# Side-chain edits to a nanobody against an SCP2 domain

The target is an SCP2 domain-containing protein from Desulfuromonadia, and its sequence here may represent a single domain. All structures and binding effects below are computed predictions, not experimental findings.

Target sequence: MVEKIFATLEQHYQPGCVNEPVTFYFSIGAVKRTVFLQKDACRVELGRTVAEADCVCKMEENFFLKIWNDGYRPGLKDFLSGAIKSNDPQRLKLFLAAFGKGE

Starting nanobody: EVQLVESGGGLVQAGGSLRLSCAASGSISSNTERRWYRQAPGKQRELVASINSRGITIYVDSVKGRFTISRDNAENTLYLQMNSLKPEDTAVYYCWDLAFDEDFTEYWGQGTQVTVSS

The two are predicted to dock like this:
Amino acid sequence: MVEKIFATLEQHYQPGCVNEPVTFYFSIGAVKRTVFLQKDACRVELGRTVAEADCVCKMEENFFLKIWNDGYRPGLKDFLSGAIKSNDPQRLKLFLAAFGKGE
Amino acid sequence: EVQLVESGGGLVQAGGSLRLSCAASGSISSNTERRWYRQAPGKQRELVASINSRGITIYVDSVKGRFTISRDNAENTLYLQMNSLKPEDTAVYYCWDLAFDEDFTEYWGQGTQVTVSS
Repeated sequence: MVEKIFATLEQHYQPGCVNEPVTFYFSIGAVKRTVFLQKDACRVELGRTVAEADCVCKMEENFFLKIWNDGYRPGLKDFLSGAIKSNDPQRLKLFLAAFGKGE
Repeated sequence: EVQLVESGGGLVQAGGSLRLSCAASGSISSNTERRWYRQAPGKQRELVASINSRGITIYVDSVKGRFTISRDNAENTLYLQMNSLKPEDTAVYYCWDLAFDEDFTEYWGQGTQVTVSS
């Protein structure tokens, strides 16, 4: 399920959500993806294809699906418990909004 | 491989101050999240304070205004300034580090004892 979401991600990108290129790395269970957001384009690559993405996120597949499918928003408790790990939760919010998954 | 070593603990009277340090041995990135936890006798380990790589801090309510977390990236050292100490602050204090490497590795120190006498 997570693999299919990322496989079709480029088709659901909302252009104009970023003014400068932003790179994401996602480690979601066994699914590893690098996502490049530009002003008018989105690109997804398998695995970790850059040494240092601007935002990195790690979580289990079921937690990601709660966010993506059920509209769950990670809160402070989730980061403190380790249910989600990220160096930049604000950029994760940007990512979700870029695909219509924001608030 | 990273090892975290806490120091600065000890016995202090209520109302006093201590400064804890956590030195990291080995190679760590400045792009990490770092925290202090504590565990009082007979209780579960609890978060005390957290600081991310951008310097944003979080404190539990029981220590707000009394404790200050800080980091020195050049020396790979995490600090906890503890002021206005109370007997309730008596605990083993642990340093914690989350690396944003491929594995999102967590590291724990062995702990330093803080005892606050009334």

Numbering runs sequentially along each chain rather than following an antibody scheme. The target's site spans helical residues (Leu76, Phe79, Leu80, Pro89 to Arg91), strand residues (Tyr25, Ser27, Val56 to Lys58) and loops (Arg48, Glu52 to Asp54, Lys85 to Asp88). Each step edits the best design so far and is compared with it.

## Step 1: Glutamine at 102, isoleucine at 104

In CDR3, glutamine goes in place of Glu102, which grazes the target's Arg48, and isoleucine in place of Phe104, which rests on the target's Val56, Cys57, Lys58 and Lys85. The design ranks lower. Gln102 remains peripheral, while Ile104 trades the target's Cys57 for Tyr25. A branched chain may cover these strands less well than a flat ring.

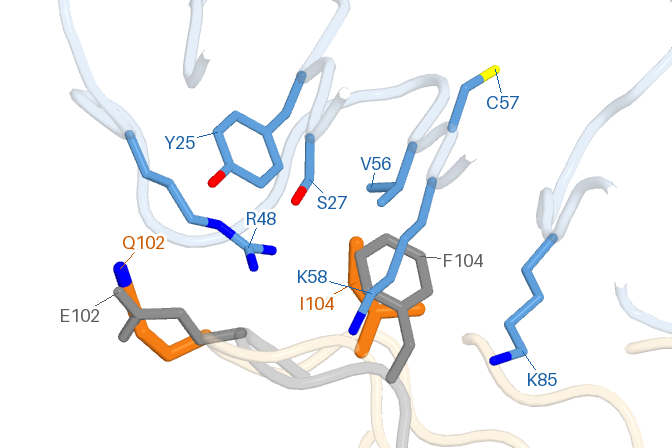
Gln102 and Ile104 near the target's Tyr25, Arg48, Val56 and Lys58, with old side chains gray, new ones orange and target residues blue. In every panel, a dashed line is a polar contact in that particular model; the text counts only contacts that most of the models share.

## Step 2: Threonine at 31, aspartate at 100

Threonine takes the place of CDR1's Asn31, which brushes the target's Asn87, and aspartate that of CDR3's Phe100, which lies against the target's Val56, Ser86 and Asn87. Computed binding goes down sharply, and no reliable pose emerges. Burying a charge against valine is a plausible cost.

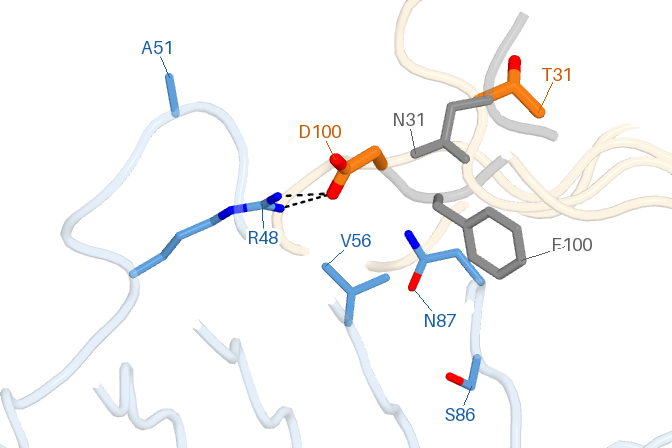
Thr31 and Asp100 with the target's Val56, Ser86 and Asn87.

## Step 3: Phenylalanine at 98

The edit is phenylalanine in place of Leu98, a CDR3 residue leaning on the target's Lys85. Predicted binding is reduced. The ring still meets that lysine, but the binder's Phe104 and Glu106 lose their packing and salt bridge with it. Despite gains elsewhere, the added bulk seems to disturb this cluster.

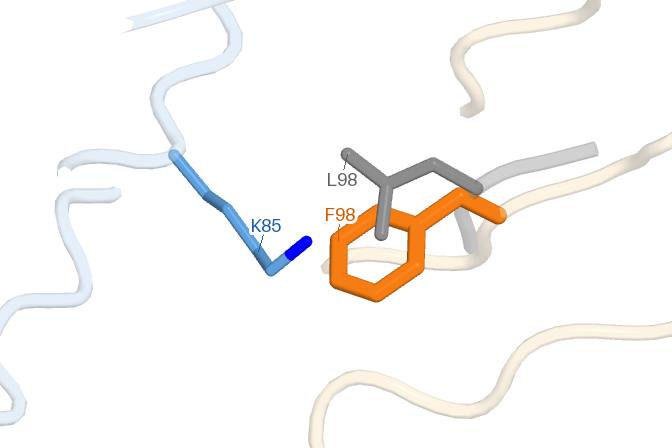
Phe98 beside the target's Lys85.

## Step 4: Glutamine at 31, glutamate at 100

This step puts glutamine in place of Asn31, lightly touching the target's Asn87, and glutamate in place of Phe100, over the target's Val56, Ser86 and Asn87. It ranks far worse, with no dependable placement. A longer acid apparently suits this patch no better, although the edit at 31 may contribute.

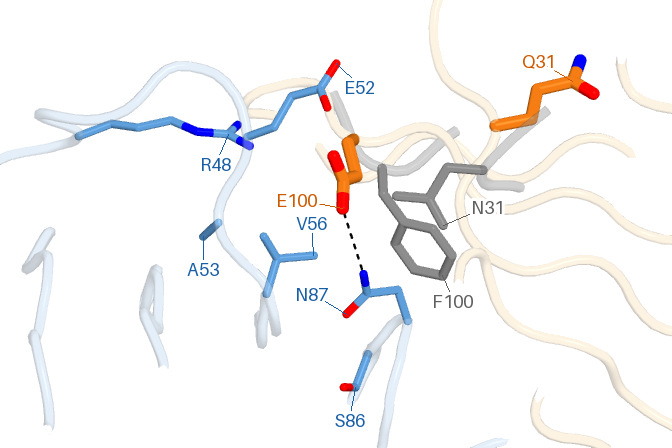
Gln31 and Glu100 with the target's Arg48, Glu52, Val56 and Asn87.

## Step 5: Leucine at 100, valine at 104

Leucine replaces Phe100 and valine replaces Phe104, the rings that share the target's Val56. The pair is computed to be strongly unfavorable, and the complex is left uncertain. Shrinking both side chains together may remove too much nonpolar surface.

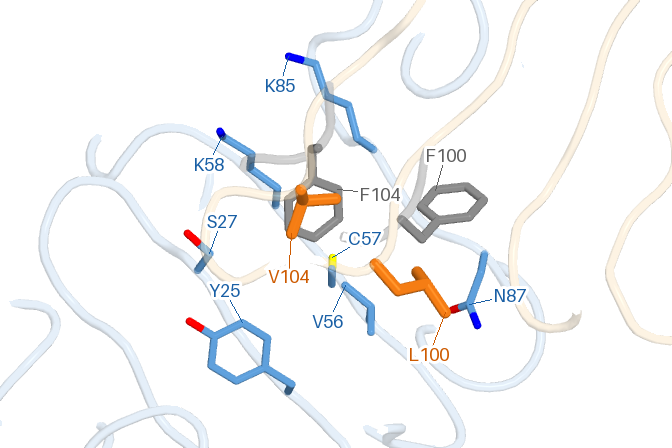
Leu100 and Val104 with the target's Val56, Lys58 and Asn87.

## Step 6: Leucine at 35, lysine at 100

Arg35 of CDR1 lies against the target's Leu80 and hydrogen-bonds to the backbone there and at Phe79. Leucine goes in its place, with lysine in place of Phe100 on the target's Val56 patch. The design ranks much lower and finds no convincing pose. Leucine cannot donate those hydrogen bonds, and lysine brings charge to a partly nonpolar surface; either could be responsible.

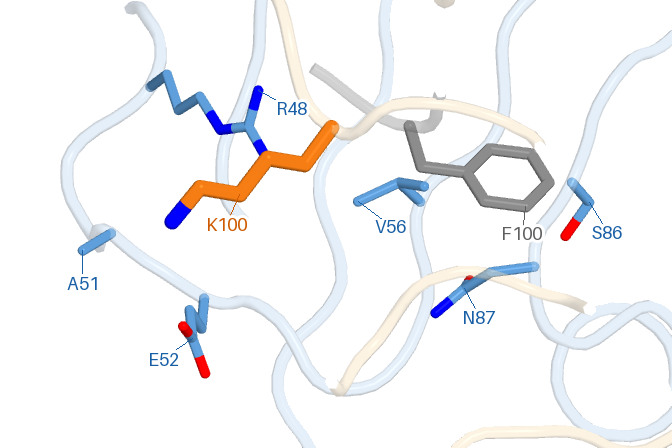
Lys100 with the target's Arg48, Val56 and Asn87.

## Step 7: Tyrosine at 104

The sole edit is tyrosine in place of Phe104, which covers the target's Val56 to Lys58 and Lys85. Predicted binding is greatly reduced, with no trustworthy pose. Only a hydroxyl is added, so the ring's tip may lack room or a polar partner.

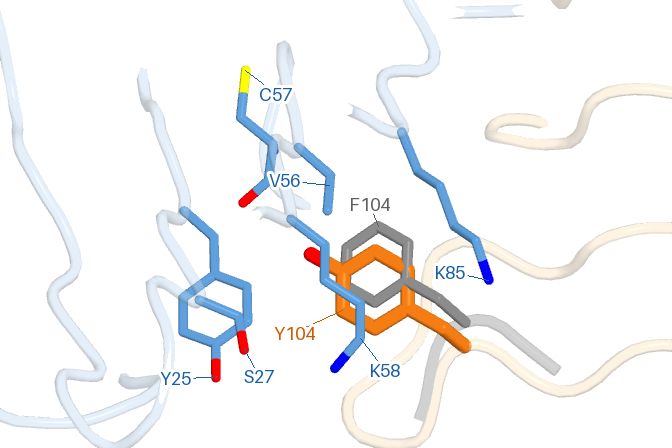
Tyr104 with the target's Tyr25, Ser27, Val56 and Lys58.

## Step 8: Phenylalanine at 52, valine at 58

In CDR2, phenylalanine goes in place of Asn52, which has no steady contact, and valine in place of Ile58, which touches the target's Leu76. Computed binding goes up, and this becomes the best design so far. Phe52 settles against the target's Phe79, Asn87 and Pro89, while Val58 reaches its Leu76 and Leu80. The binder's Ser29 gains a hydrogen bond to the target's Glu52, and Asn31 bonds to its Asp54 and Asn87. Covering unused nonpolar surface probably helps, though neither edit is tested alone.

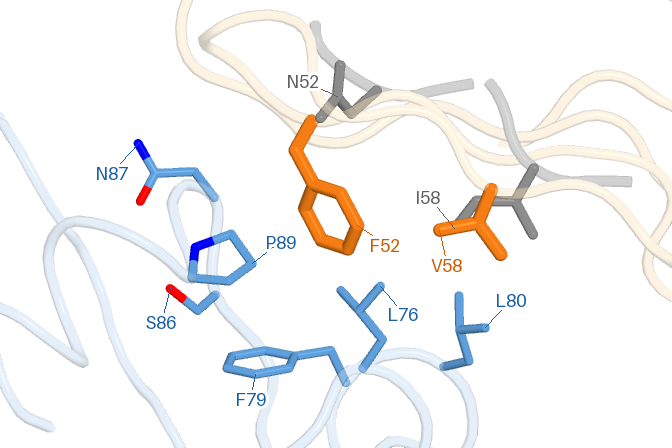
Phe52 and Val58 with the target's Leu76, Phe79, Leu80 and Pro89.

## Step 9: Glycine at 50, lysine at 52

Glycine takes the place of CDR2's Ser50, which skims the target's Leu80, and lysine that of the newly packed Phe52. The result ranks far lower. Gly50 makes no lasting contact, Lys52 only grazes the target's Phe79, and the recent CDR1 hydrogen bonds disappear. A flexible, charged chain is probably a poor substitute for the ring.

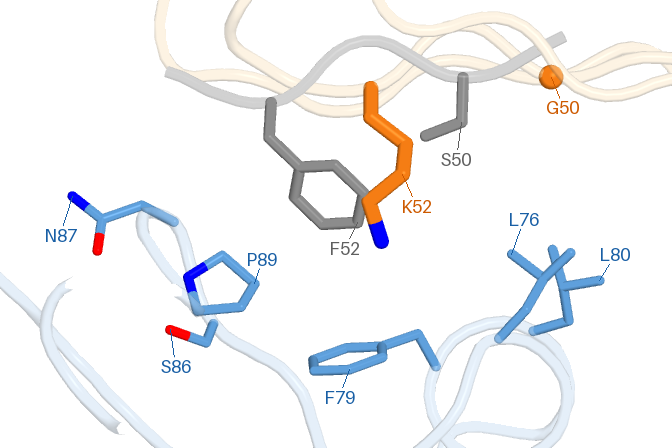
Gly50 and Lys52 with the target's Phe79, Leu80 and Pro89.

## Step 10: Glutamine at 31, glutamate at 54

Glutamine replaces Asn31, now bonded to the target's Asp54 and Asn87. Glutamate replaces CDR2's Arg54, which forms a salt bridge with the target's Asp88 and lies against its like-charged Arg91. Computed binding goes down steeply. Gln31 bonds to the target's Ala53 backbone instead, Glu54 sits near its Asp88, and the binder's Ser53 loses hold of the target's Asn87. Turning attraction into repulsion is a likely cause.

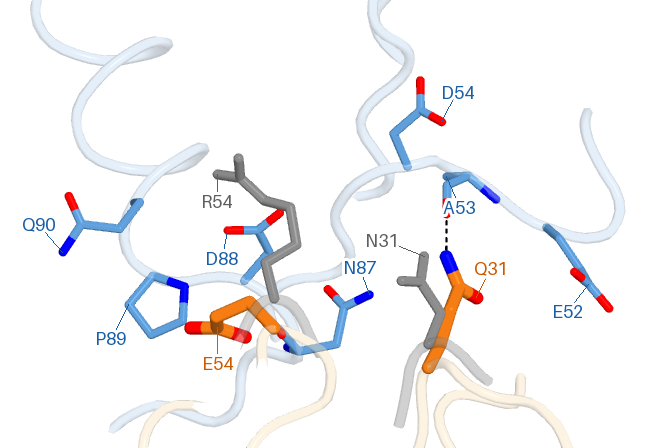
Gln31 and Glu54 with the target's Ala53, Asn87 and Asp88.

## Step 11: Asparagine at 32

Here asparagine goes in place of Thr32, a CDR1 residue in faint contact with the target's Asn87. The design ranks higher and is carried forward. Asn32 has no steady partner, while neighboring Asn31 gains packing on the target's Glu52 and loses its bond to Asp54. The contacts do not explain the gain.

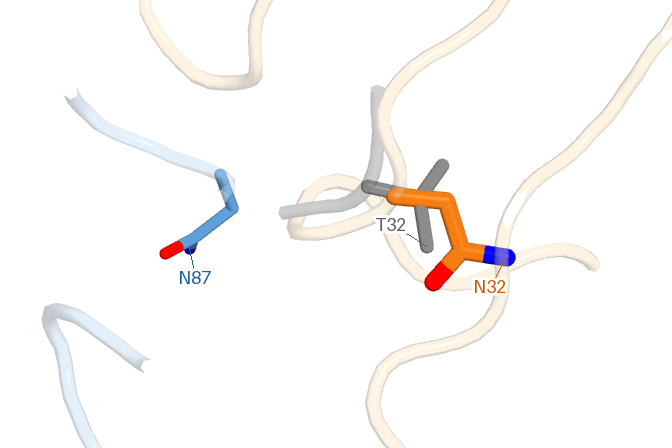
Asn32 and the target's Asn87.

## Step 12: Phenylalanine at 35, aspartate at 98

Phenylalanine goes in place of Arg35, bonded to the target's Phe79 and Leu80 backbone, and aspartate in place of Leu98, against the target's Lys85. Predicted binding is heavily reduced, and the pose is unresolved. The ring cannot supply arginine's hydrogen bonds, and any attraction between aspartate and lysine seems insufficient to compensate.

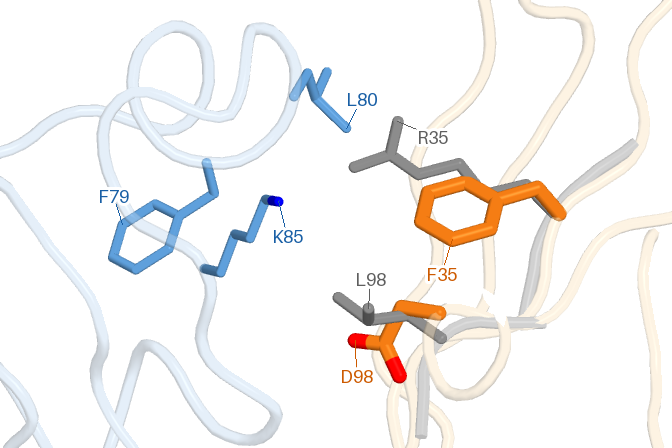
Phe35 and Asp98, laid onto the earlier design's pose, with the target's Phe79, Leu80 and Lys85.

## Step 13: Lysine at 35 and 98

Lysine replaces both Arg35, at the target's Phe79 and Leu80, and Leu98, at its Lys85. This ranks much worse, again without a credible pose. Lys35 keeps the charge but lacks arginine's forked hydrogen-bonding group, and Lys98 may repel the target's lysine.

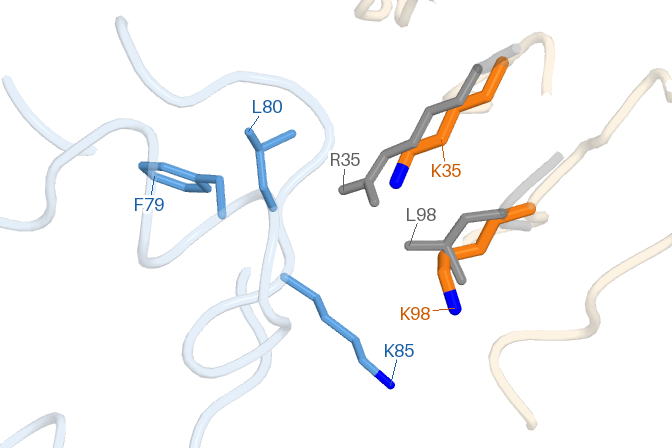
Lys35 and Lys98 with the target's Phe79, Leu80 and Lys85.

## Step 14: Asparagine at 52, glutamate at 54

Asparagine returns in place of Phe52, which rests on the target's Asn87 and Pro89, and glutamate goes in place of Arg54, the partner of the target's Asp88. The combination is computed to be highly unfavorable. Neither new residue holds a contact, and CDR1 lets go of the target's Glu52 and Ala53. Losing ring and salt bridge together probably unseats CDR2.

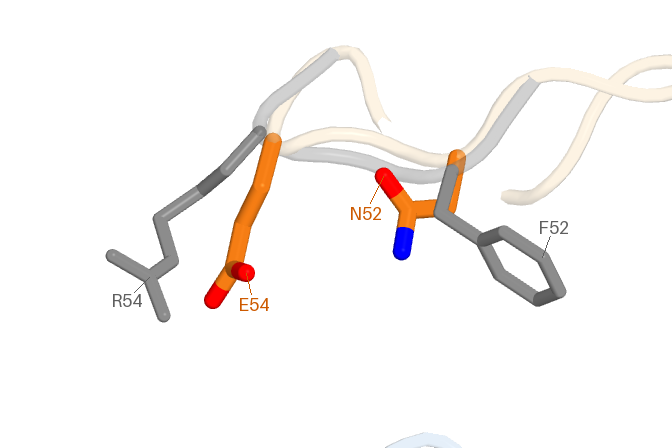
Asn52 and Glu54, with the old binder laid onto the new pose and no target residue close enough to draw.

## Step 15: Isoleucine at 52 and 100

Isoleucine takes the place of both Phe52, on the target's Asn87 and Pro89, and Phe100, which now touches the target's Val56 and Lys85 to Asn87 and makes a backbone hydrogen bond to its Arg48. The design ranks far lower. Ile52 merely brushes the target's Leu76, and Ile100 keeps only its Val56 and Asn87. New salt bridges from the binder's Asp101 and Asp103 do not compensate, suggesting that shape matters as well as nonpolar character.

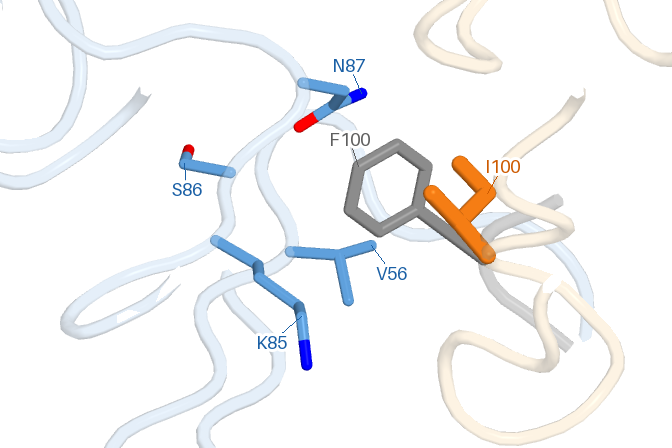
Ile100 with the target's Val56, Lys85, Ser86 and Asn87.

## Step 16: Leucine at 100, tyrosine at 104

Leucine goes in place of Phe100, spanning the target's Arg48, Val56 and Lys85 to Asn87, and tyrosine in place of Phe104, now on the target's Ser27, Val56 and Lys58. Computed binding goes down substantially. Leu100 retains only the target's Val56 and Asn87, whereas Tyr104 keeps its predecessor's partners and adds Lys85. Step 7 casts suspicion on the hydroxyl, although these contacts do not show why.

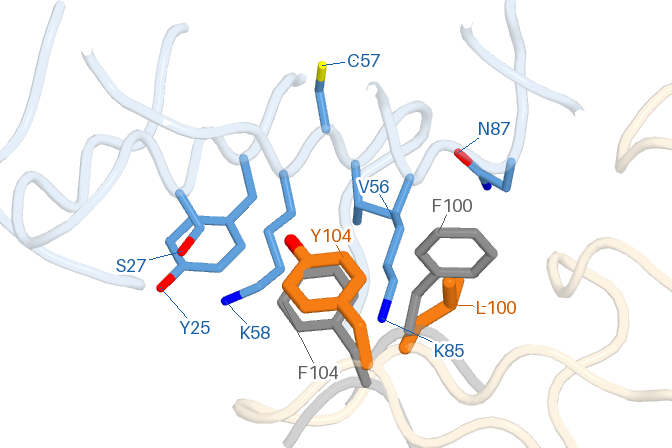
Leu100 and Tyr104 with the target's Ser27, Val56, Lys58 and Asn87.

## Step 17: Phenylalanine at 56, leucine at 100

Phenylalanine goes in place of CDR2's Ile56, which touches the target's Gln90, and leucine in place of Phe100, over the target's Val56 and Lys85 to Asn87. Predicted binding is improved, and both edits are kept. Phe56 stays on the target's Gln90, perhaps covering it more broadly. Leu100 packs against the target's Val56 and Asn87 and preserves the backbone bond to Arg48, while the binder's Phe104 regains the target's Cys57 and Lys85. Neither edit can be credited alone, but leucine is tolerated here, so the losses in steps 5 and 16 may owe more to position 104.

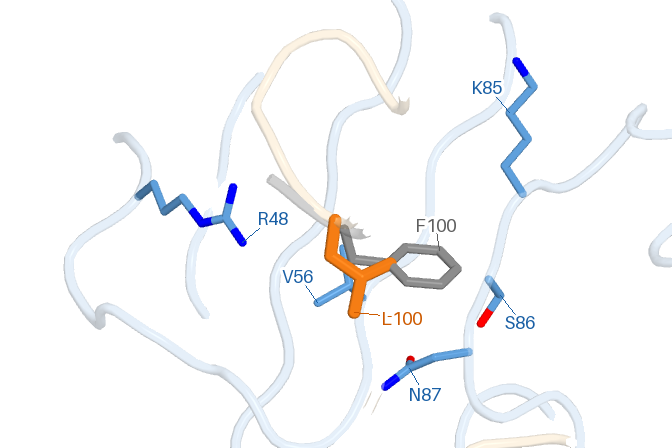
Leu100 with the target's Arg48, Val56 and Asn87.

## What the target wants from a binder

The best design overall carries Asn32, Phe52, Phe56, Val58 and Leu100. It ranks far higher than the start, and its interface is predicted with confidence.

Final nanobody: EVQLVESGGGLVQAGGSLRLSCAASGSISSNNERRWYRQAPGKQRELVASIFSRGFTVYVDSVKGRFTISRDNAENTLYLQMNSLKPEDTAVYYCWDLALDEDFTEYWGQGTQVTVSS

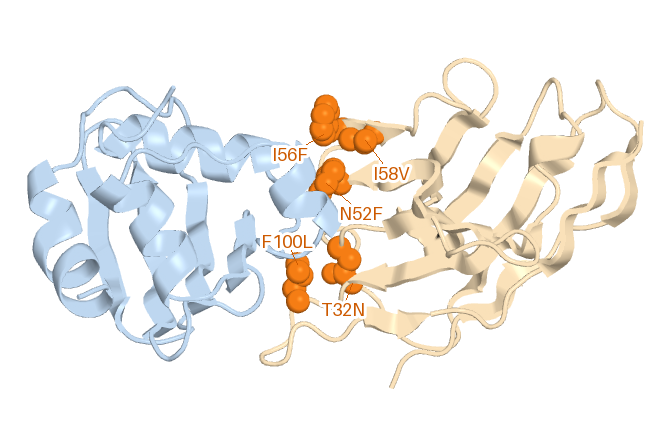
The final complex, with the target pale blue, the binder pale orange and side chains that differ from the start as orange spheres.

In CDR3, the predictions favor phenylalanine at 104 on the target's strands, leucine or phenylalanine at 100 over its Val56 and Asn87, and Leu98 and Glu106 at its Lys85. In CDR2, they favor a ring at 52 against the target's Pro89 and arginine at 54 opposite its Asp88, accompanied by Phe56 and Val58. In CDR1, they favor Arg35 bonding to the target's Phe79 and Leu80 backbone, with Ser29 and Asn31 bonding to its loops and asparagine at 32.

The clearest edits to avoid are tyrosine at 104 and phenylalanine at 98, each computed to be unfavorable alone. Charge at 52, 98 or 100, glutamate at 54, smaller side chains at 104 and replacement of Arg35 also accompany reduced predicted binding, though only in paired edits that leave their separate effects uncertain.